The target is a sigma subunit of RNA polymerase from Actinomycetota, or possibly one domain of it. Sigma subunits direct the polymerase to promoters.

Target sequence: MREREERVTELFRRHADDIHAYATWRVGRQDAPDVVGEVFLVAWRSLDRIRAGEERGWLFGVARNVVLARHRQSAASTALEERMVTLSAGETGPDRLADDVALRDQVRRALDALGERDREVLVTATWFDLSPAEAARVLGVSRPTFAVRLHRARSRFRAAYQVVAHADDEATSPIRGPLAV

The site is mostly helical, a stretch of nonpolar and aromatic side chains bordered by charged residues and a short loop. The binder is a 71-residue miniprotein.

Starting design: MDLFEKFFVINLLARFGDEEAKEEAARMLRSLSREERRIILKALRKFMDNHGIDPESLRKFLEEEEEEFDE

Backbone model:
């Protein structure tokens, strides 16, 4: 009993900042504390369901479900897509970071060119220190299904990024055709 | 652009991009402040250690940093 309560406390201390960062990215800084609170409330109620060594993936799976439920309450899936493009928000950085802003914008546009499933798989695979098993759990799929989806999403991202990067190179060129080509 | 967005972009391009995208990730990593770079490299190393990712791939990714320190 006491050891399990100490485990939950340690999980909160270890992971709260990461969950807050995830929530901030998904729902914005204003709403992120509410998501974090809901995640740890679920963890408290479901302590016995959290396997040793799988705590991080479980917590992020809960966080994803909380985010999705809040999007359904506030608006249709459109709100979720709009929040996923908030990567471009906060472009108030210095001029010496202009190349970094351009690269972030290229990544955002490449991700926007993907379907929601492909985008979610890539974000889940890169966001935090999740094993393939943990990432599959977050997405609610089997490990073989996750592997297939990741492979496909990776290939599609690579193609989309190449298109976006090539288009930007052409847009900065002085070359103009009769109809802009 | 905050540190988390920089990490996400670098990690995504380094892991899933083509060679050109990986070069862009390396350029972004080199443009960071010294403190930002230390934090991001620590996060990338922890990620690779936890997933058993080949250290050789990480070493290749970082080689351009060492060239600048050579002079």
């Amino acid at each position: 009993m006491r050891e399990r309560e100490e485990r939950v406390t340690e999980l909160f201390r270890r992971h709260a900042d990461d969950i807050h960062a995830y929530a901030t990215w998904r729902v914005g800084r204003q709403d992120a504390p509410d998501v974090v609170g809901e995640v740890f409330l679920v963890a408290w109620r479901s302590l016995d369901r959290i396997r040793a060594g799988e705590e991080r993936g479980w917590l992020f799976g809960v966080a994803r479900n909380v985010v999705l439920a809040r999007h359904r309450q506030s608006a249709a899936s459109t709100a979720l897509e709009e929040r996923m493009v908030t990567l471009s928000a906060g472009e108030t950085g210095p001029d010496r970071l202009a190349d970094d802003v351009a690269l972030r914008d290229q990544v955002r546009r490449a991700l926007d060119a993907l379907g929601e499933r492909d985008r979610e798989v890539l974000v889940t695979a890169t966001w935090f220190d999740l094993s393939p098993a943990e990432a599959a759990r977050v997405l609610g799929v089997s490990r073989p299904t996750f592997a297939v989806r990741l492979h496909r999403a990776r290939s599609r991202f690579r193609a989309a990024y190449q298109v976006v990067a090539h288009a930007d190179d052409e847009a900065t060129s002085p070359i103009r055709g009769p109809l802009a080509v | 652009m905050d540190l988390f967005e920089k990490f996400f972009v670098i990690n995504l391009l380094a892991r899933f991009g083509d060679e050109e995208a990986k070069e862009e990730a390396a350029r972004m990593l080199r443009s960071l402040s010294r403190e930002e770079r230390r934090i991001i490299l620590k996060a990338l190393r922890k990620f690779m250690d936890n997933h058993g990712i080949d250290p050789e791939s990480l070493r290749k990714f970082l080689e351009e940093e060492e060239e600048e320190f050579d002079e």

Initially, the binder's first helix lays Phe8, Val9, Leu12 and Leu13 across target residues including Leu103, Val107, Leu111, Trp127 and Phe157, while its third helix meets the loop around target Asp129. All structures and outcomes here are computed, and none has been tested by experiment. Each mutant is built from and compared with the working design, the best one so far.

Scoring Glu5Met, Val9Phe and His51Arg together suggests poorer binding. The mutations remove Glu5's salt bridge with target Arg104, put a large ring where Val9 fits against target Leu103 and Val107, and replace a histidine that hydrogen bonds to the target's Leu130 backbone. The mutant cannot be placed reliably, so lost charge pairing and crowding are only possible causes.

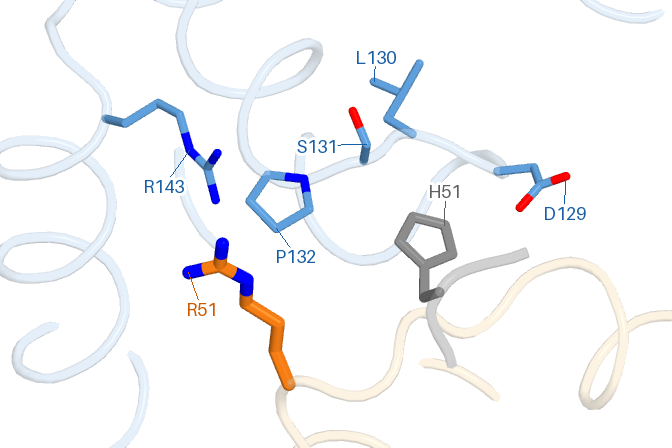
His51Arg, overlaid on the earlier pose near target Asp129, Leu130 and Pro132, with the old side chain gray, the new one orange and target residues blue. Here and below, any dashes link polar atoms that lie close in one sampled model; the discussion ignores those that don't recur across predictions.

For Glu5Lys, Leu13Arg and Glu24Asn, the predicted call is unfavorable. No dependable pose emerges, but the old contacts suggest why. Lys5 would face target Arg104 with a like charge, and Arg13 would bring a charge among target Leu103, Val107, Phe157 and Tyr161. Asn24 also shortens a side chain that rests on Leu103.

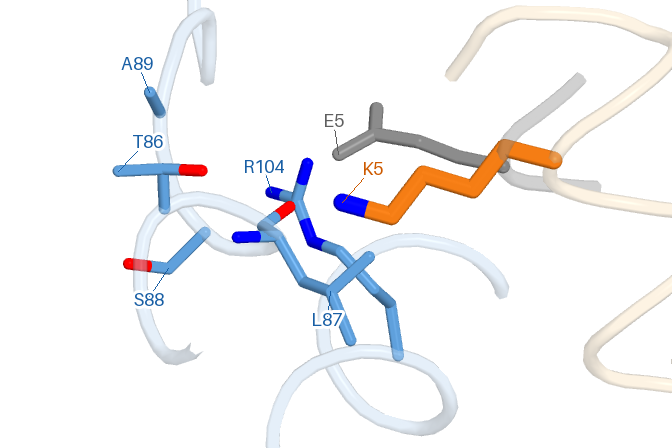
Glu5Lys, overlaid on the earlier pose near target Arg104 and Leu87.

With Lys6Arg and Phe16Met, predicted binding is down. Lys6 has no steady target contact, whereas Phe16 lies against target Leu122 and Arg154 and hydrogen bonds to Arg158 through its backbone. That makes position 16 the likelier cause, though the mutant's placement is too uncertain to show it.

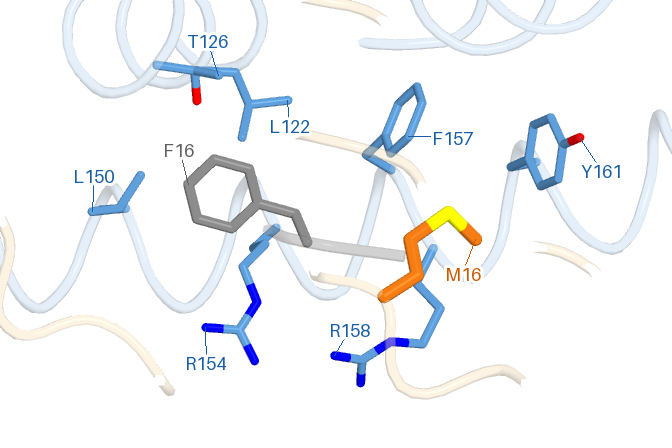
Phe16Met among target Leu122, Arg154, Phe157 and Arg158.

With Leu12Ile and His51Arg in place, the binder is expected to roughly match the working design. Ile12 keeps leucine's contacts with target Leu111, Thr126 and Phe157 and adds Val107, which binder Val9 lets go. Arg51 only grazes target Leu130, without histidine's hydrogen bond. The pair is not kept, but its tolerance suggests that His51Arg alone does not explain the first mutant's decline.

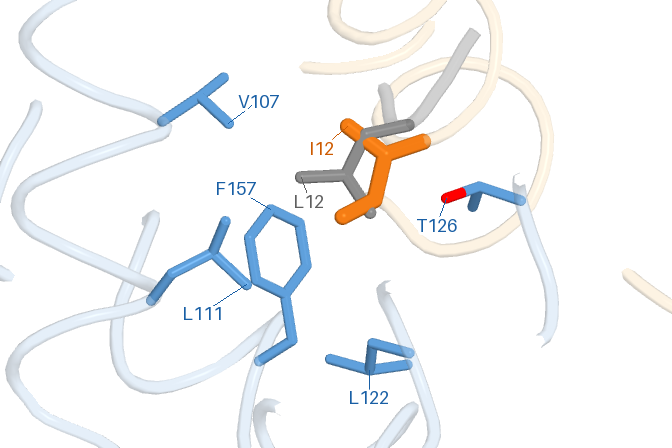
Leu12Ile beside target Val107, Leu111, Thr126 and Phe157.

Phe16Ile with Glu24Ile is predicted to be weaker than the working design. Branched side chains replace the ring against target Leu122 and Arg154 and the glutamate against target Leu103. With no trustworthy pose for the mutant, the contacts cannot say which mutation matters.

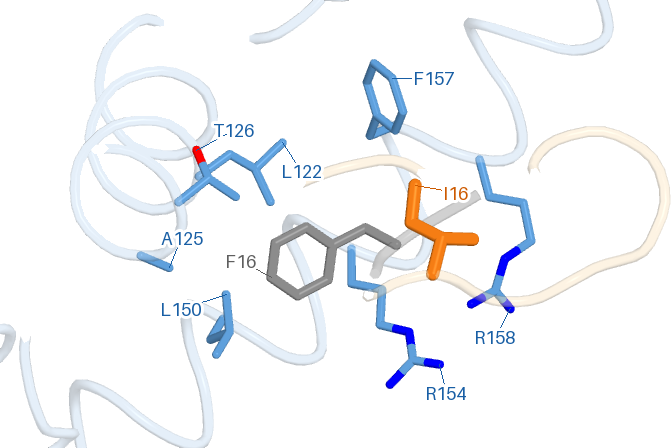
Phe16Ile, overlaid on the earlier pose near target Leu122, Arg154 and Phe157.

For the Arg15Gln and Phe47His mutant, predicted binding improves. Residue 47 leaves target Phe128 and Asp129 to sit against Thr126, while residue 15 trades a glancing contact with target Ala125 for similarly light ones with Thr126, Arg154 and Arg158. Binder Ile53 also gains nonpolar contact with target Phe146 and Leu150, so the benefit may come from a reseating of this part of the binder. Both mutations enter the working design.

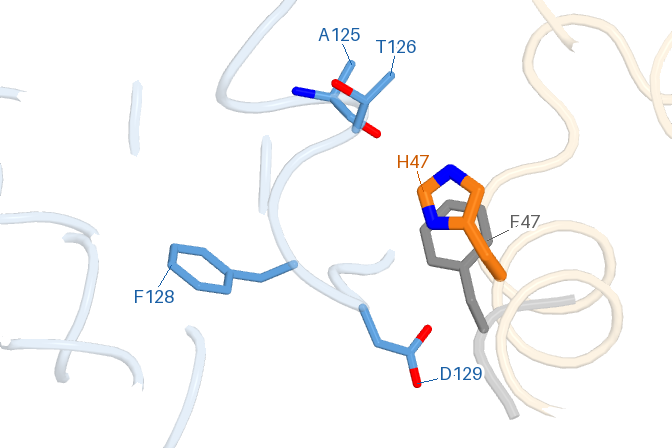
Phe47His near target Ala125, Thr126, Phe128 and Asp129.

Scoring Asp2Ser, Phe16Val and Arg27Lys suggests better binding. Residue 2 has no steady contact before or after, and Lys27 gives up arginine's salt bridge with target Asp99. Val16 lies against target Phe157 and Arg158 instead of Leu122, Thr126 and Arg154, and binder Leu12 now reaches Leu122. A smaller residue 16 may let the helix settle differently, although no mutant tests valine alone. All three are carried forward.

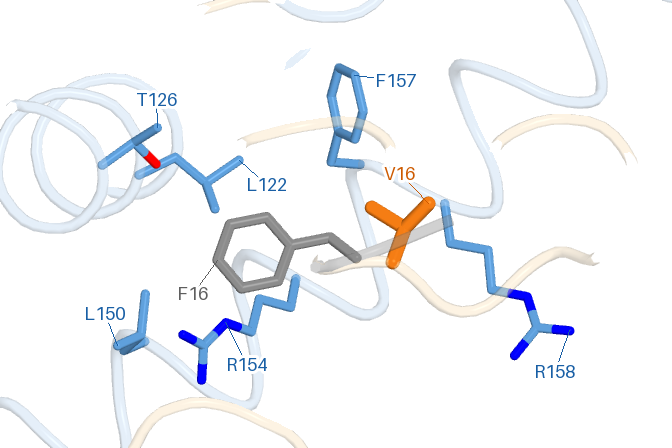
Phe16Val among target Leu122, Arg154, Phe157 and Arg158.

For Phe7Asp and Asp18Glu, the predicted call is strongly unfavorable. Phe7 rests on target Phe128, while binder Asp18 only brushes target Arg158 and Gln162. The mutant has no reliable pose, but exchanging an aromatic contact for a charge seems more disruptive than lengthening a peripheral acid.

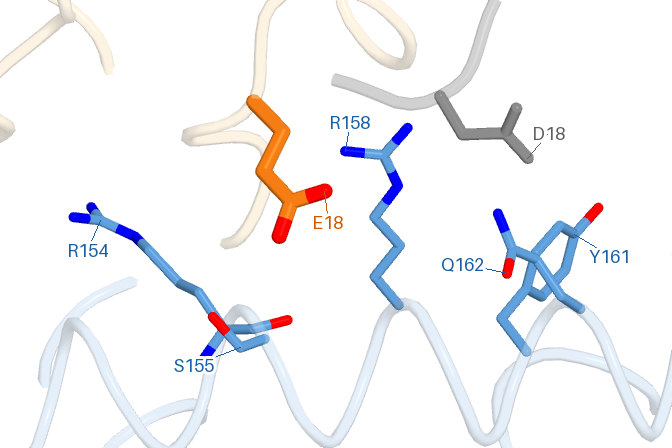
Asp18Glu, overlaid on the earlier pose near target Arg158, Tyr161 and Gln162.

With Phe7Leu, Leu12Val, Ile53Leu and Asp54Tyr, predicted binding is about flat. Leu7 loses target Phe128, Val12 loses Leu111, Leu53 loses Phe146 and Leu150, and Tyr54 cannot keep aspartate's salt bridge with Arg154. A new salt bridge from binder Lys6 to target Asp100 may compensate, but the contacts do not fully explain why so many losses cost so little. The working design stays as it is.

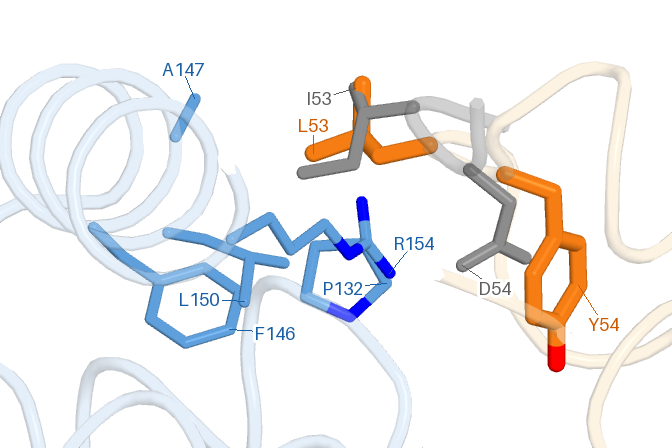
Ile53Leu and Asp54Tyr near target Pro132, Phe146, Leu150 and Arg154.

With Glu24Lys and His51Phe, the binder is expected to outperform the working design. Lys24 keeps the contact with target Leu103 and adds hydrogen bonds to Gln106 and Tyr161, plausibly through a longer reach than glutamate, asparagine or isoleucine offers. Phe51 gives up the hydrogen bond to target Leu130, retains Ala125 and Pro132, and extends to Ser131, Ala135, Phe146 and Leu150, with a backbone hydrogen bond to Arg154. This largely nonpolar pocket appears to suit a phenyl ring better than histidine or arginine. Either mutation could supply the gain, and both are kept.

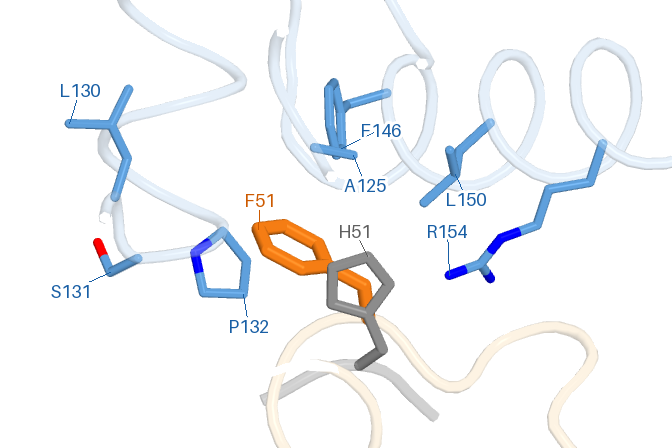
His51Phe, with the old binder overlaid on the new pose, among target Ala125, Pro132, Phe146 and Leu150.

The mutant combining Phe7Tyr, Leu12Met, Glu20Lys and Ala43Lys is predicted to be stronger. Tyr7 stays against target Thr126 and adds a hydrogen bond to its backbone. Flexible Met12 keeps target Phe157 and exchanges Leu111 for Val107 and Leu122. Lys20 turns a like-charge approach to target Asp169 into a salt bridge. Lys43 brings a positive charge near target Arg56, where alanine had no steady contact, so it may be a passenger or a small liability. All four join the working design.

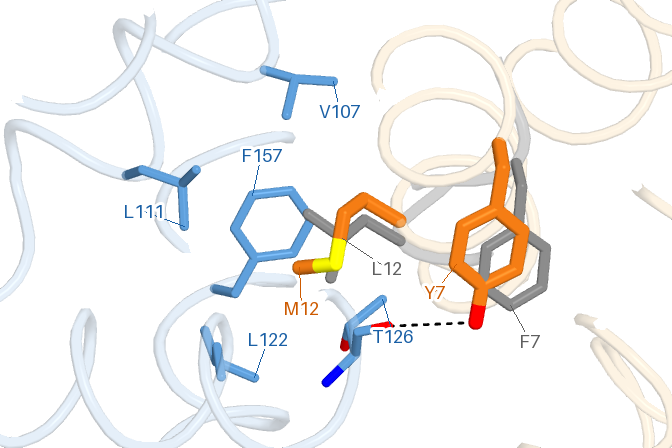
Leu12Met and Phe7Tyr near target Val107, Leu122, Thr126 and Phe157.

For Leu3Val with Phe4Gln, predicted binding is essentially unchanged. Residue 3 has no steady target contact in either form. Gln4 loses the ring's contact with target Asp18 but stays against Trp127 and hydrogen bonds to its backbone, suggesting that this position need not be aromatic. Neither mutation is adopted.

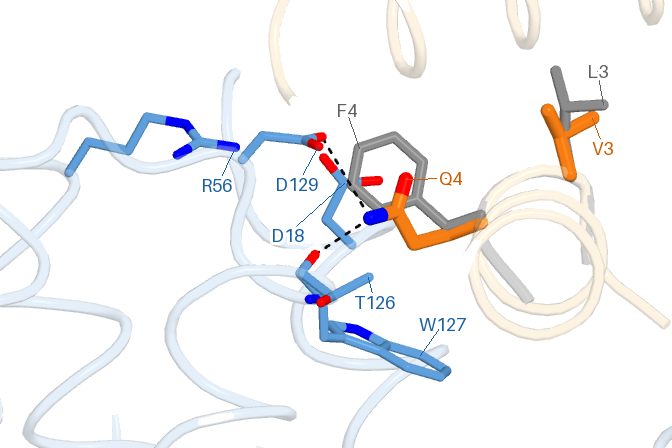
Phe4Gln and Leu3Val near target Asp18, Trp127 and Asp129.

Scoring Tyr7Glu and Gln15Ile suggests poorer binding. Glu7 loses both the packing and the hydrogen bond at target Thr126. Ile15 touches target Arg154 and retains the backbone hydrogen bond to Arg158, but cannot make glutamine's hydrogen bond to Arg154. Either loss could matter, though this result and the Phe7Asp mutant together hint that an acid is poorly suited to position 7.

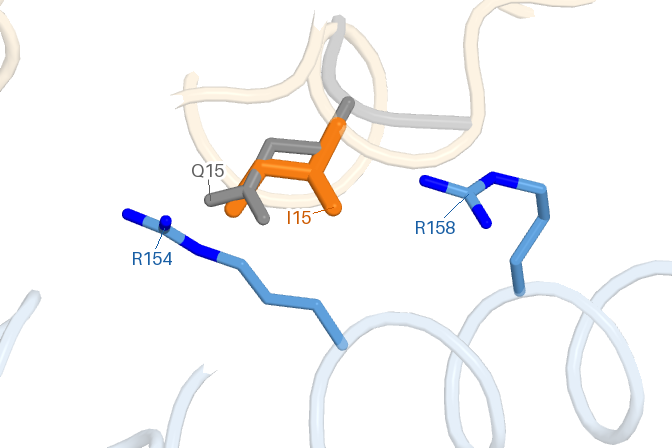
Gln15Ile beside target Arg154 and Arg158.

For Phe4Glu, His47Phe and Glu68Ala, the predicted call is neutral. Glu4 still leans on target Trp127, despite a like charge near target Asp18, and residue 68 has no steady contact. Phe47 keeps target Ala125 and Thr126 but drops histidine's hydrogen bonds to the Ala125 backbone and Arg154. Those bonds seem dispensable in this setting, a caution against crediting histidine alone for the earlier gain. The working design is retained.

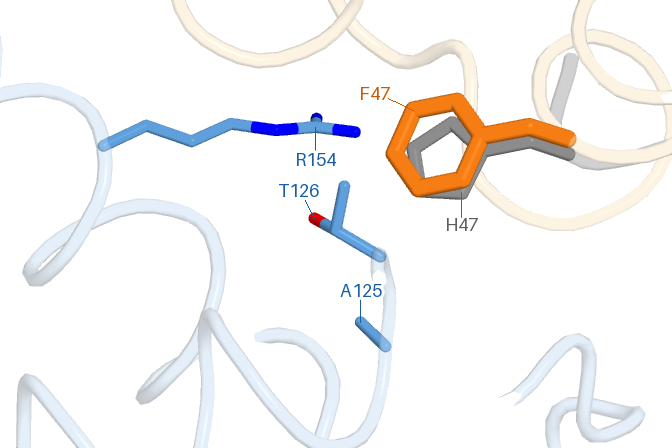
His47Phe beside target Ala125, Thr126 and Arg154.

With Glu5His, Val16Leu and Lys43Tyr, predicted binding is sharply down. His5 still touches target Trp25 but loses glutamate's hydrogen bond to it, the contact with Trp127 and the salt bridge with Arg104. Binder Phe8 also loses Trp127. Leu16 adds target Arg158 to valine's contacts, and Tyr43 trades the like-charge approach to target Arg56 for contact with Phe128. Neither looks harmful locally, so the loss of Glu5 is the leading suspect, though it is not isolated.

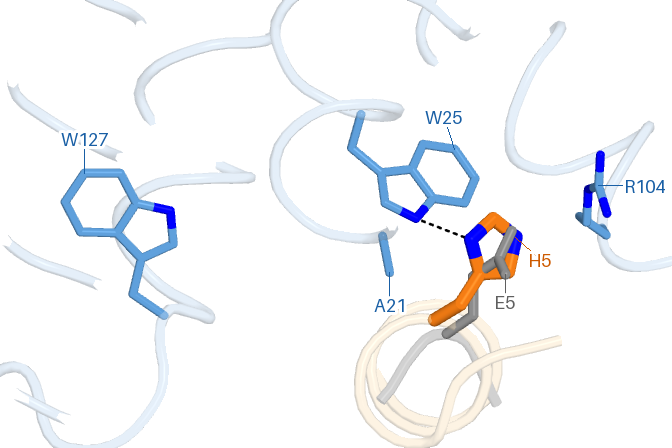
Glu5His near target Trp25, Arg104 and Trp127.

The best design overall is therefore the one reached with Phe7Tyr, Leu12Met, Glu20Lys and Ala43Lys, which also carries Asp2Ser, Arg15Gln, Phe16Val, Glu24Lys, Arg27Lys, Phe47His and His51Phe. It is predicted to bind far better than the start, with a confidently modelled interface.

Final design: MSLFEKYFVINMLAQVGDEKAKEKAAKMLRSLSREERRIILKKLRKHMDNFGIDPESLRKFLEEEEEEFDE

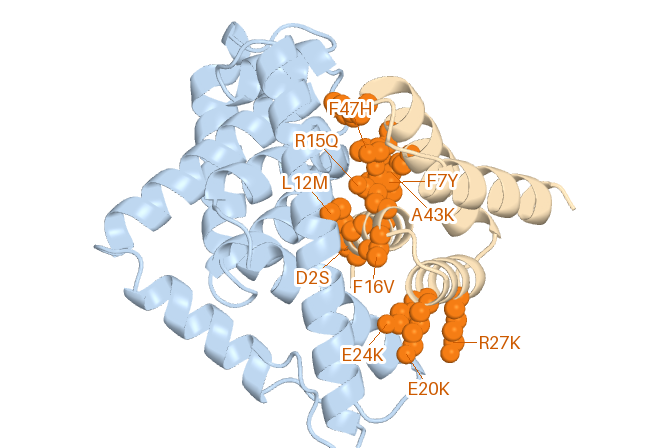
The final complex, with the target pale blue, the binder pale orange and side chains that differ from the start as orange spheres.

The predictions favor a nonpolar face on the binder's first helix, with Phe8, Val9, Met12, Leu13 and Val16 covering target Trp25, Leu103, Val107, Leu111, Leu122, Trp127, Phe157 and Tyr161. Position 12 accepts several nonpolar shapes, while valine is the only replacement at 16 found in an improved mutant. On the third helix, they favor Phe51 in the pocket formed by target Ala125, Pro132, Ala135, Phe146 and Leu150.

Around this core, they favor matched polar partners: Glu5 for target Arg104 and Trp25, Tyr7 for the Thr126 backbone, Gln15 for Arg154, Lys20 for Asp169, and Lys24 for Gln106 and Tyr161. Binder positions 4 and 47 appear more forgiving. Every mutant that replaces Glu5 or puts an acid at 7 is predicted to bind worse, so those are the clearest things to avoid, followed on thinner evidence by bulk at 9 and charge at 13. Because the mutations always come in groups, each of these preferences remains an inference.